# Reshaping a nanobody against a Synergistota deaminase

Our starting design was a nanobody, modelled with its CDR loops across a helix and the neighbouring loops of a CMP/dCMP-type deaminase domain-containing protein from Synergistota.

Target: MNKPQLILKAIKENLIPLTQKEVTAGNHVFGGLVLDKESCRVITAGSNNRQANPIYHGEIDTIQRFFADGDHPNPADCIFVASHDPCSMCISAISWAGFHEIWVLFGYDDVEKEFGMPVDIMMYKEVFGAEGATDYNKFFRKYYLKKEAAKQENAAELRKEIAEIEKLYGEMRVEDFDYPGM

Starting nanobody: QVKLEESGGGSVQAGGSLRLSCAASGHESDIVIMGWFRQVPGKEREGVARILTEYGVAWYADSVRDRFTISQDNAKNTVYLQMNSLKLEDTAIYYCTLIELLDVWGYRASRVWGQGTQVTVSS

Predicted starting complex, target first:
Amino acid sequence: MNKPQLILKAIKENLIPLTQKEVTAGNHVFGGLVLDKESCRVITAGSNNRQANPIYHGEIDTIQRFFADGDHPNPADCIFVASHDPCSMCISAISWAGFHEIWVLFGYDDVEKEFGMPVDIMMYKEVFGAEGATDYNKFFRKYYLKKEAAKQENAAELRKEIAEIEKLYGEMRVEDFDYPGM
Amino acid sequence: QVKLEESGGGSVQAGGSLRLSCAASGHESDIVIMGWFRQVPGKEREGVARILTEYGVAWYADSVRDRFTISQDNAKNTVYLQMNSLKLEDTAIYYCTLIELLDVWGYRASRVWGQGTQVTVSS
């Protein structure tokens, strides 16, 4: 299996079940995974935990779970996967945590994601004087899973898997304005 | 009460252009997202384009990105959807929508839908 296919499998099998549970508990649909960089074996899964703390975005929960394991591998040997494009807080936390390779399923260009994140754009402009985070810089490389899947020999198969995953995320939505504090 | 005044729909041959307009009034917040969803009968609504009006930041569905342009005239509280190179599959009811954030974090927000505008593309 190619890398995009392995990441899609990890999202469907290891992330989505956790997120479904957390959404039932009143948390948002956003989550993360840490994979081994070479094998894409799942090391950690996390999901939004706003019921416990408003800064516990899916990425933050994932980072906390990863480091809570005293035997965790070096972040530099891992891939960080976010279901949705990280906000300014989360992209910074991923970088501070030492992850250099980031993969995103729903980017900012995704209409569903954009309706849920006006405050992040405002934070970039108001707090940082910037339009957003760059995809490639001295700290990390950020890849868009859907774009990378479209480059694969089996792109048609991967598009079907992405559509199934998109349907599962759609079924978890409760309201149109459920993010970030909606 | 927030009100949306929609206009600009109609019929056009494939390859043609239409421009939708949506004027908003009655909102209290400066933090407003406006845009369009579309719906083909028997299918769910799908997002087309939206704009965070204060900052002029726009987003598009992949199916329309190179053909449609959303723009704004903030003096008139109006957004426009320029639809070029129209295809048969663009036939749908287009709904203007407005999301008003009553606080910067979105803890208080509301959404309003327009009544819809038919767009019909024929061969």

Every structure and binding change here came from computation, not measurement. Numbering runs sequentially along each chain, without an antibody scheme.

CDR1 lay against the target's Pro118 and Met122. CDR2 covered target residues Ile121 to Glu126 and formed a salt bridge with Glu114, while CDR3 reached the target's tail around Asp176 and Phe177. We compared each mutant with the baseline, the best design so far, which at first was this one.

## 1. Tyr55→Asn and Arg111→Ser

Grafting Tyr55→Asn and Arg111→Ser onto the baseline loosened its predicted grip. Tyr55, in CDR2, had packed against the target's Met122 and Lys125 and hydrogen-bonded to Glu126. Arg111, in CDR3, had paired with the target's Asp176. Shorter side chains might reach neither site, but the mutant could not be placed reliably, and neither substitution could be singled out.

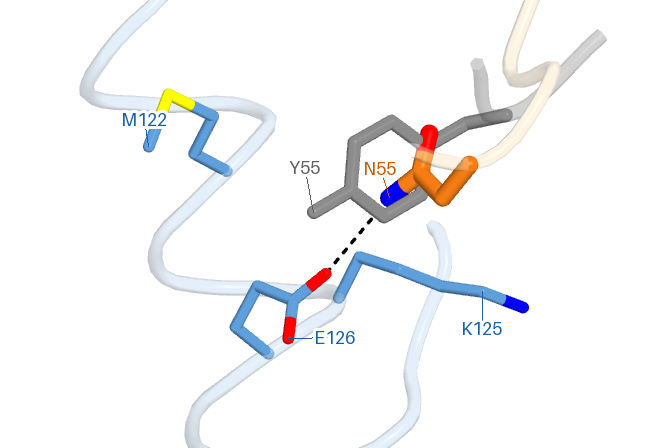
Tyr55→Asn beside target Met122, Lys125 and Glu126, with the old side chain gray, the new one orange and target residues blue. Here and below, any dashes link polar atoms that lie close in one sampled model; only those that persist from model to model count as bonds in the text.

## 2. Val57→Tyr

With Val57→Tyr introduced, the computed verdict was little change. The pose shifted, yet the CDR2 tyrosine rested on the target's Ile121 just as valine had. The larger ring apparently added nothing useful, and we kept valine.

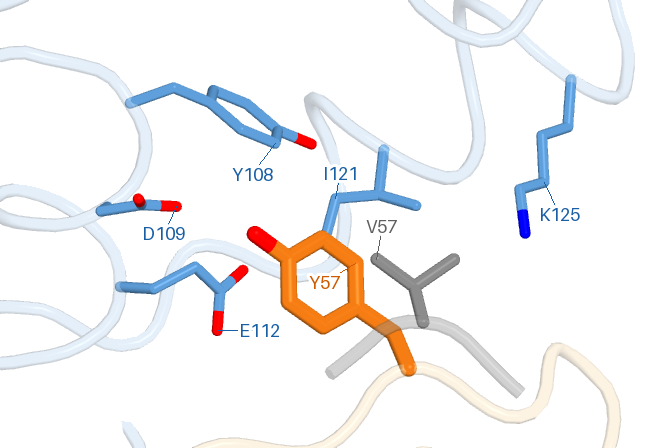
Val57→Tyr with target Tyr108, Asp109, Glu112, Ile121 and Lys125.

## 3. Leu101→Met and Val104→Tyr

According to the prediction, the CDR3 mutant with Leu101→Met and Val104→Tyr bound much like the baseline. Methionine preserved the contact with the target's Pro118, while tyrosine gave up valine's hold on Met122. The pose moved, bringing the binder's Phe37 against target Glu114, so gains and losses may have cancelled.

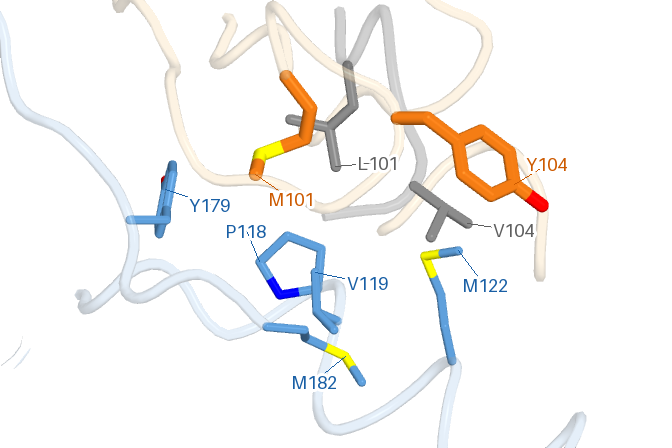
Leu101→Met and Val104→Tyr with target Pro118, Val119, Met122, Tyr179 and Met182.

## 4. Tyr55→Phe

Per the model, Tyr55→Phe probably lowered affinity. No dependable pose emerged, but the chemistry offered a clue: phenylalanine lacks only the hydroxyl that had bonded to the target's Glu126. The ring alone seemed insufficient, and tyrosine stayed.

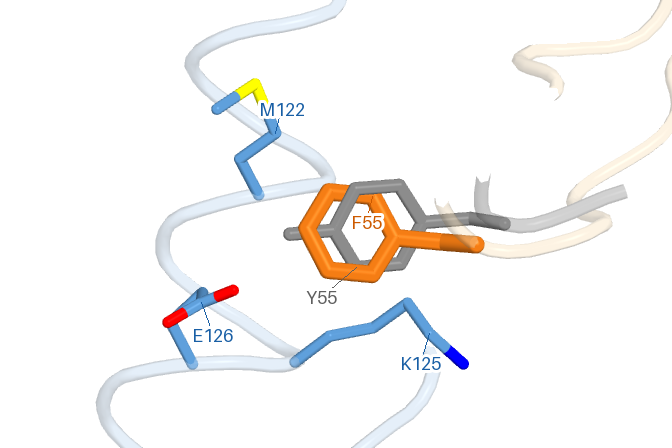
Tyr55→Phe beside target Met122, Lys125 and Glu126.

## 5. Trp59→Arg and Arg111→His

Grafting on Trp59→Arg and Arg111→His left the predicted grip about the same. Trp59, in CDR2, had bonded to the backbone of target Tyr108 and packed against Glu114 and Ile121. Arginine instead formed a salt bridge with Glu114, while His111 found no lasting partner. The new charge pair may have offset the one lost with target Asp176.

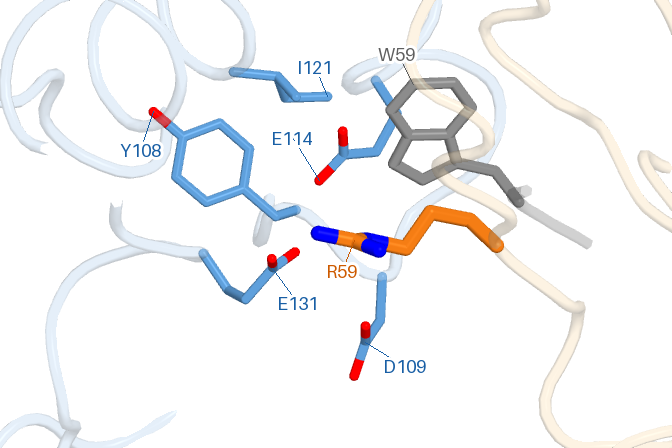
Trp59→Arg with target Tyr108, Asp109, Glu114, Ile121 and Glu131.

## 6. Trp59→Asn

When Trp59→Asn was introduced, the computed verdict was improvement. Asparagine traded the tryptophan's contacts for a hydrogen bond to target Asp109. The binder's Arg50 now bonded to the backbone of target Tyr108, and its framework Gly47 paired backbones with Glu112. A compact polar residue plausibly let this acidic loop settle closer. This mutant became the baseline.

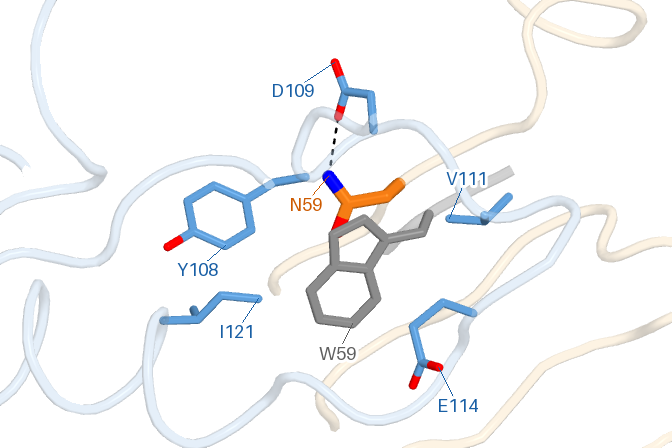
Trp59→Asn with target Tyr108, Asp109, Val111, Glu114 and Ile121.

## 7. Ile33→Gln and Leu52→Trp

The mutant carrying Ile33→Gln and Leu52→Trp was predicted to bind far worse than the baseline. Ile33, in CDR1, had touched the target's Phe115 and Pro118, and Leu52, in CDR2, its Ile121. A polar amide might suit this greasy patch poorly, or tryptophan might crowd it. Without a trustworthy pose, both remained guesses.

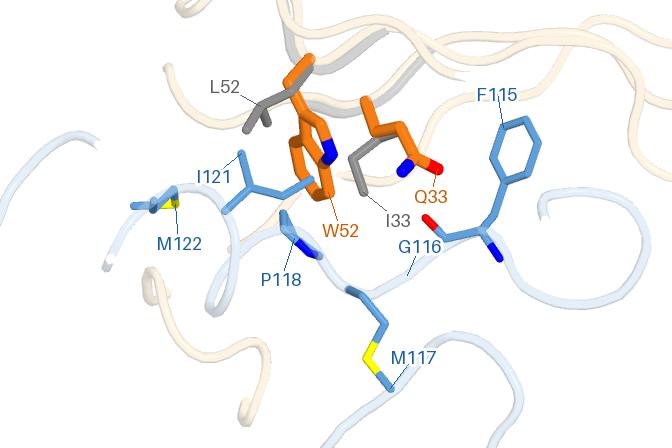
Ile33→Gln and Leu52→Trp, laid onto the earlier design's pose, with target Phe115, Gly116, Met117, Pro118, Ile121 and Met122.

## 8. Gly106→Ser

Per the model, Gly106→Ser probably did little to affinity. This CDR3 glycine had only grazed the target's tail around Tyr179, and serine made no persistent contact. There seemed little to lose here, and glycine stayed.

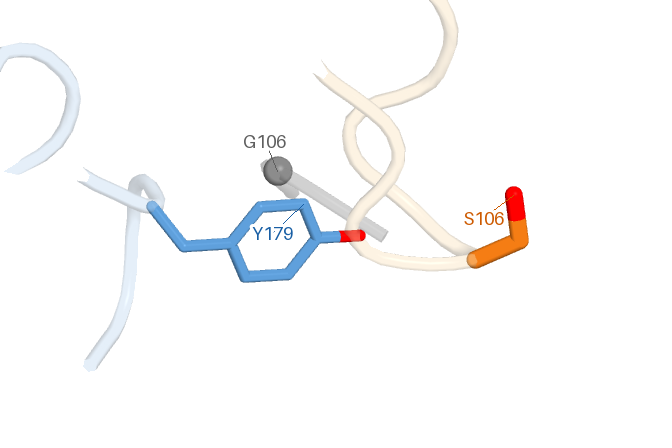
Gly106→Ser near target Tyr179, with the old binder laid onto the new pose.

## 9. Ile33→Tyr and Leu101→Phe

Grafting on Ile33→Tyr and Leu101→Phe greatly tightened the predicted grip. Tyr33 kept the contacts with target Phe115 and Pro118, while Phe101 held Pro118 and also reached Tyr179. The binder's Ile31 joined them on the proline. Aromatic faces pack well against proline rings, which could explain the gain, though we could not divide the credit. Both substitutions joined Asn59 in the new baseline.

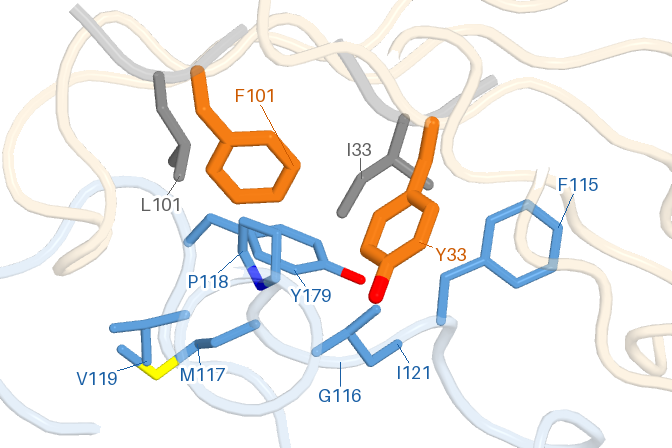
Ile33→Tyr and Leu101→Phe with target Phe115, Gly116, Met117, Pro118, Val119, Ile121 and Tyr179.

## 10. Tyr107→Arg and Ala109→Ile

With Tyr107→Arg and Ala109→Ile in CDR3, the computed verdict was impairment. Tyr107 had bonded to the target's Arg50 and packed against Asp176 and Phe177, whereas arginine merely brushed Asp178. Isoleucine packed against target Asp178 and Tyr179 but lost alanine's backbone hydrogen bond to Asp178. Either loss could have mattered.

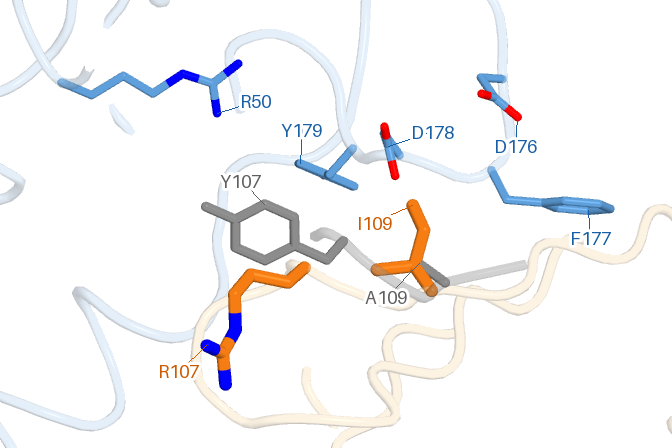
Tyr107→Arg and Ala109→Ile with target Arg50, Asp176, Phe177, Asp178 and Tyr179.

## 11. Ala109→Leu

According to the prediction, the Ala109→Leu mutant bound worse than the baseline. Like isoleucine, leucine exchanged the backbone bond to target Asp178 for side-chain packing. Farther away, the binder's Tyr33 and Phe37 lost contact with target Phe115. This lone substitution suggested that bulk here disturbed the wider fit.

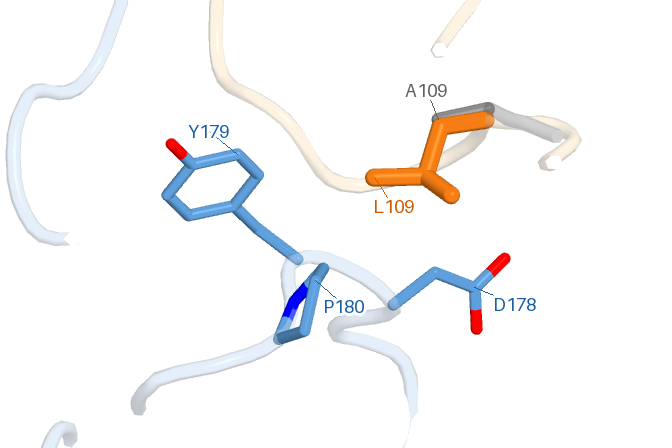
Ala109→Leu beside target Asp178, Tyr179 and Pro180.

## 12. Val57→Leu and Gly106→Ser

Per the model, Val57→Leu with Gly106→Ser probably left affinity much as it was. Leucine left the target's Ile121 and Lys125 for Glu131. In this baseline Gly106 paired backbones with target Asp178 and Tyr179; serine instead packed along Met117 to Val119 and bonded to the Val119 backbone. The exchanges looked roughly even, and we kept neither.

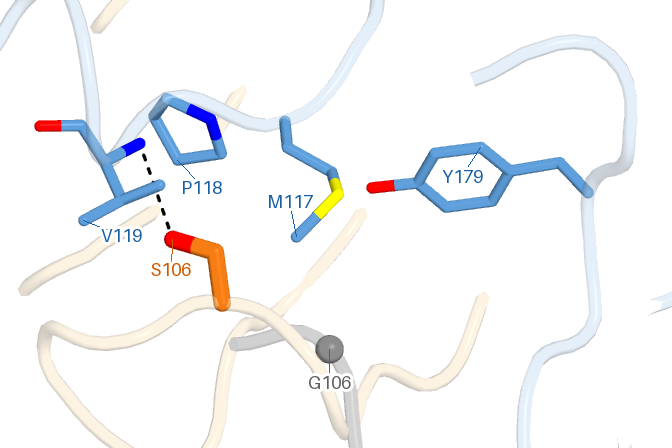
Gly106→Ser with target Met117, Pro118, Val119 and Tyr179.

## 13. Phe101→Asp and Ala109→Phe

Grafting on Phe101→Asp and Ala109→Phe sharply loosened the predicted grip. Aspartate still touched the target's Pro118 but lost Tyr179, putting a charge against a nonpolar surface. Phe109 only skimmed the target, without the backbone bond to Asp178. Both plausibly contributed.

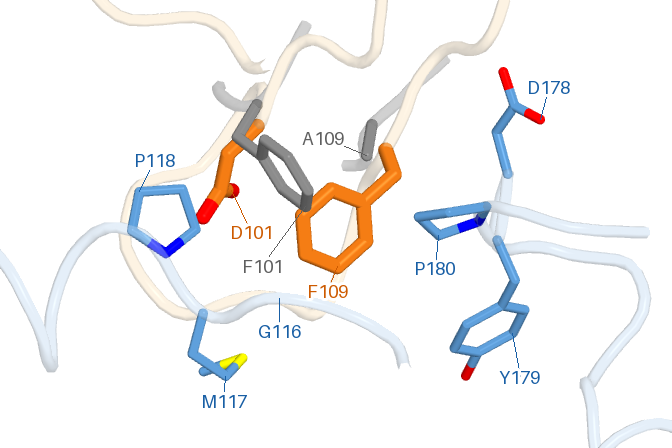
Phe101→Asp and Ala109→Phe with target Gly116, Met117, Pro118, Asp178, Tyr179 and Pro180, the old binder laid onto the new pose.

## 14. Ile31→Phe and Thr97→Tyr

When Ile31→Phe and Thr97→Tyr were introduced, the computed verdict was severe impairment. Phe31, in CDR1, kept the target's Pro118 but lost Met122. Tyr97, in CDR3, lost threonine's contact with target Phe115, as did the binder's Tyr33 and Phe37. One or both rings may have been too large for an already well-packed patch.

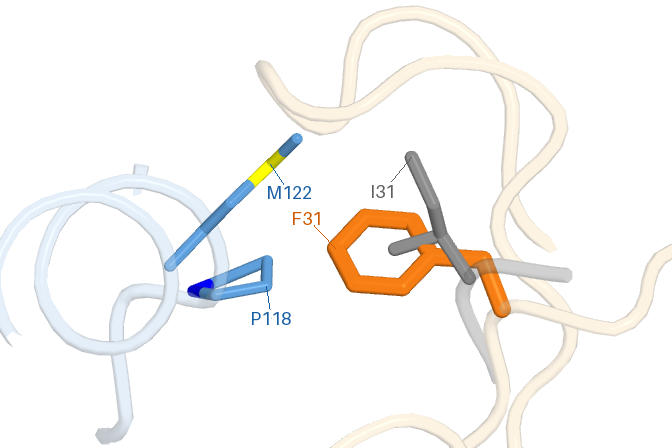
Ile31→Phe beside target Pro118 and Met122.

## 15. Phe101→Met and Arg108→Leu

The mutant with Phe101→Met and Arg108→Leu was predicted to bind far worse than the baseline. Methionine left the target's Pro118 and Tyr179 for Met122, and the binder's Ile31 lost its packing. Leu108 reached target Phe177, where arginine had only grazed Asp178. Methionine had been tolerated in place of leucine, so losing the ring's added benefit may have mattered, though Leu108 could share the blame.

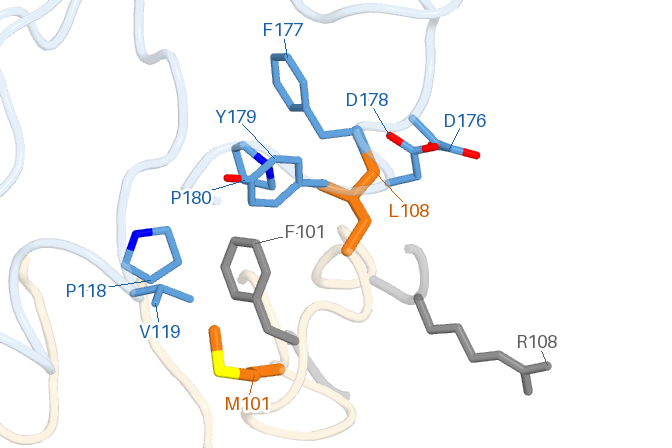
Phe101→Met and Arg108→Leu with target Pro118, Val119, Asp176, Phe177, Asp178, Tyr179 and Pro180.

## What the predictions favored

The best design was mutant 9, carrying Ile33→Tyr, Trp59→Asn and Leu101→Phe. It had a confidently modelled interface and was predicted to bind far better than the start.

Final nanobody: QVKLEESGGGSVQAGGSLRLSCAASGHESDIVYMGWFRQVPGKEREGVARILTEYGVANYADSVRDRFTISQDNAKNTVYLQMNSLKLEDTAIYYCTLIEFLDVWGYRASRVWGQGTQVTVSS

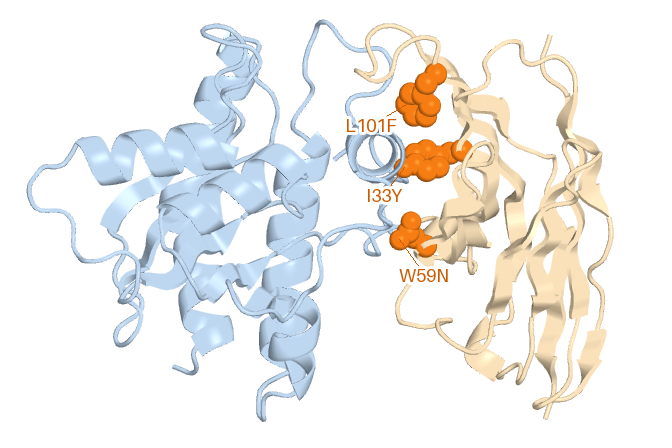
The whole final complex, with the target pale blue, the binder pale orange and side chains that differ from the start as orange spheres.

The predictions favored covering the target's Phe115, Pro118 and Tyr179 with aromatic rings at binder positions 33 and 101, supported by Ile31, Leu52 and Thr97. They favored tyrosine at binder position 55, hydroxyl included, for target Glu126, and a compact, polar asparagine at 59 for target Asp109. Along the target's tail, the preferred arrangement had the binder's Tyr107 against Phe177 and a small alanine at 109, its backbone bonded to Asp178.

The clearest things to avoid were bulk at binder position 109 and loss of the Tyr55 hydroxyl. Paired substitutions also cautioned, less directly, against polar or charged residues at 33 and 101, and against large rings at 31, 52 and 97.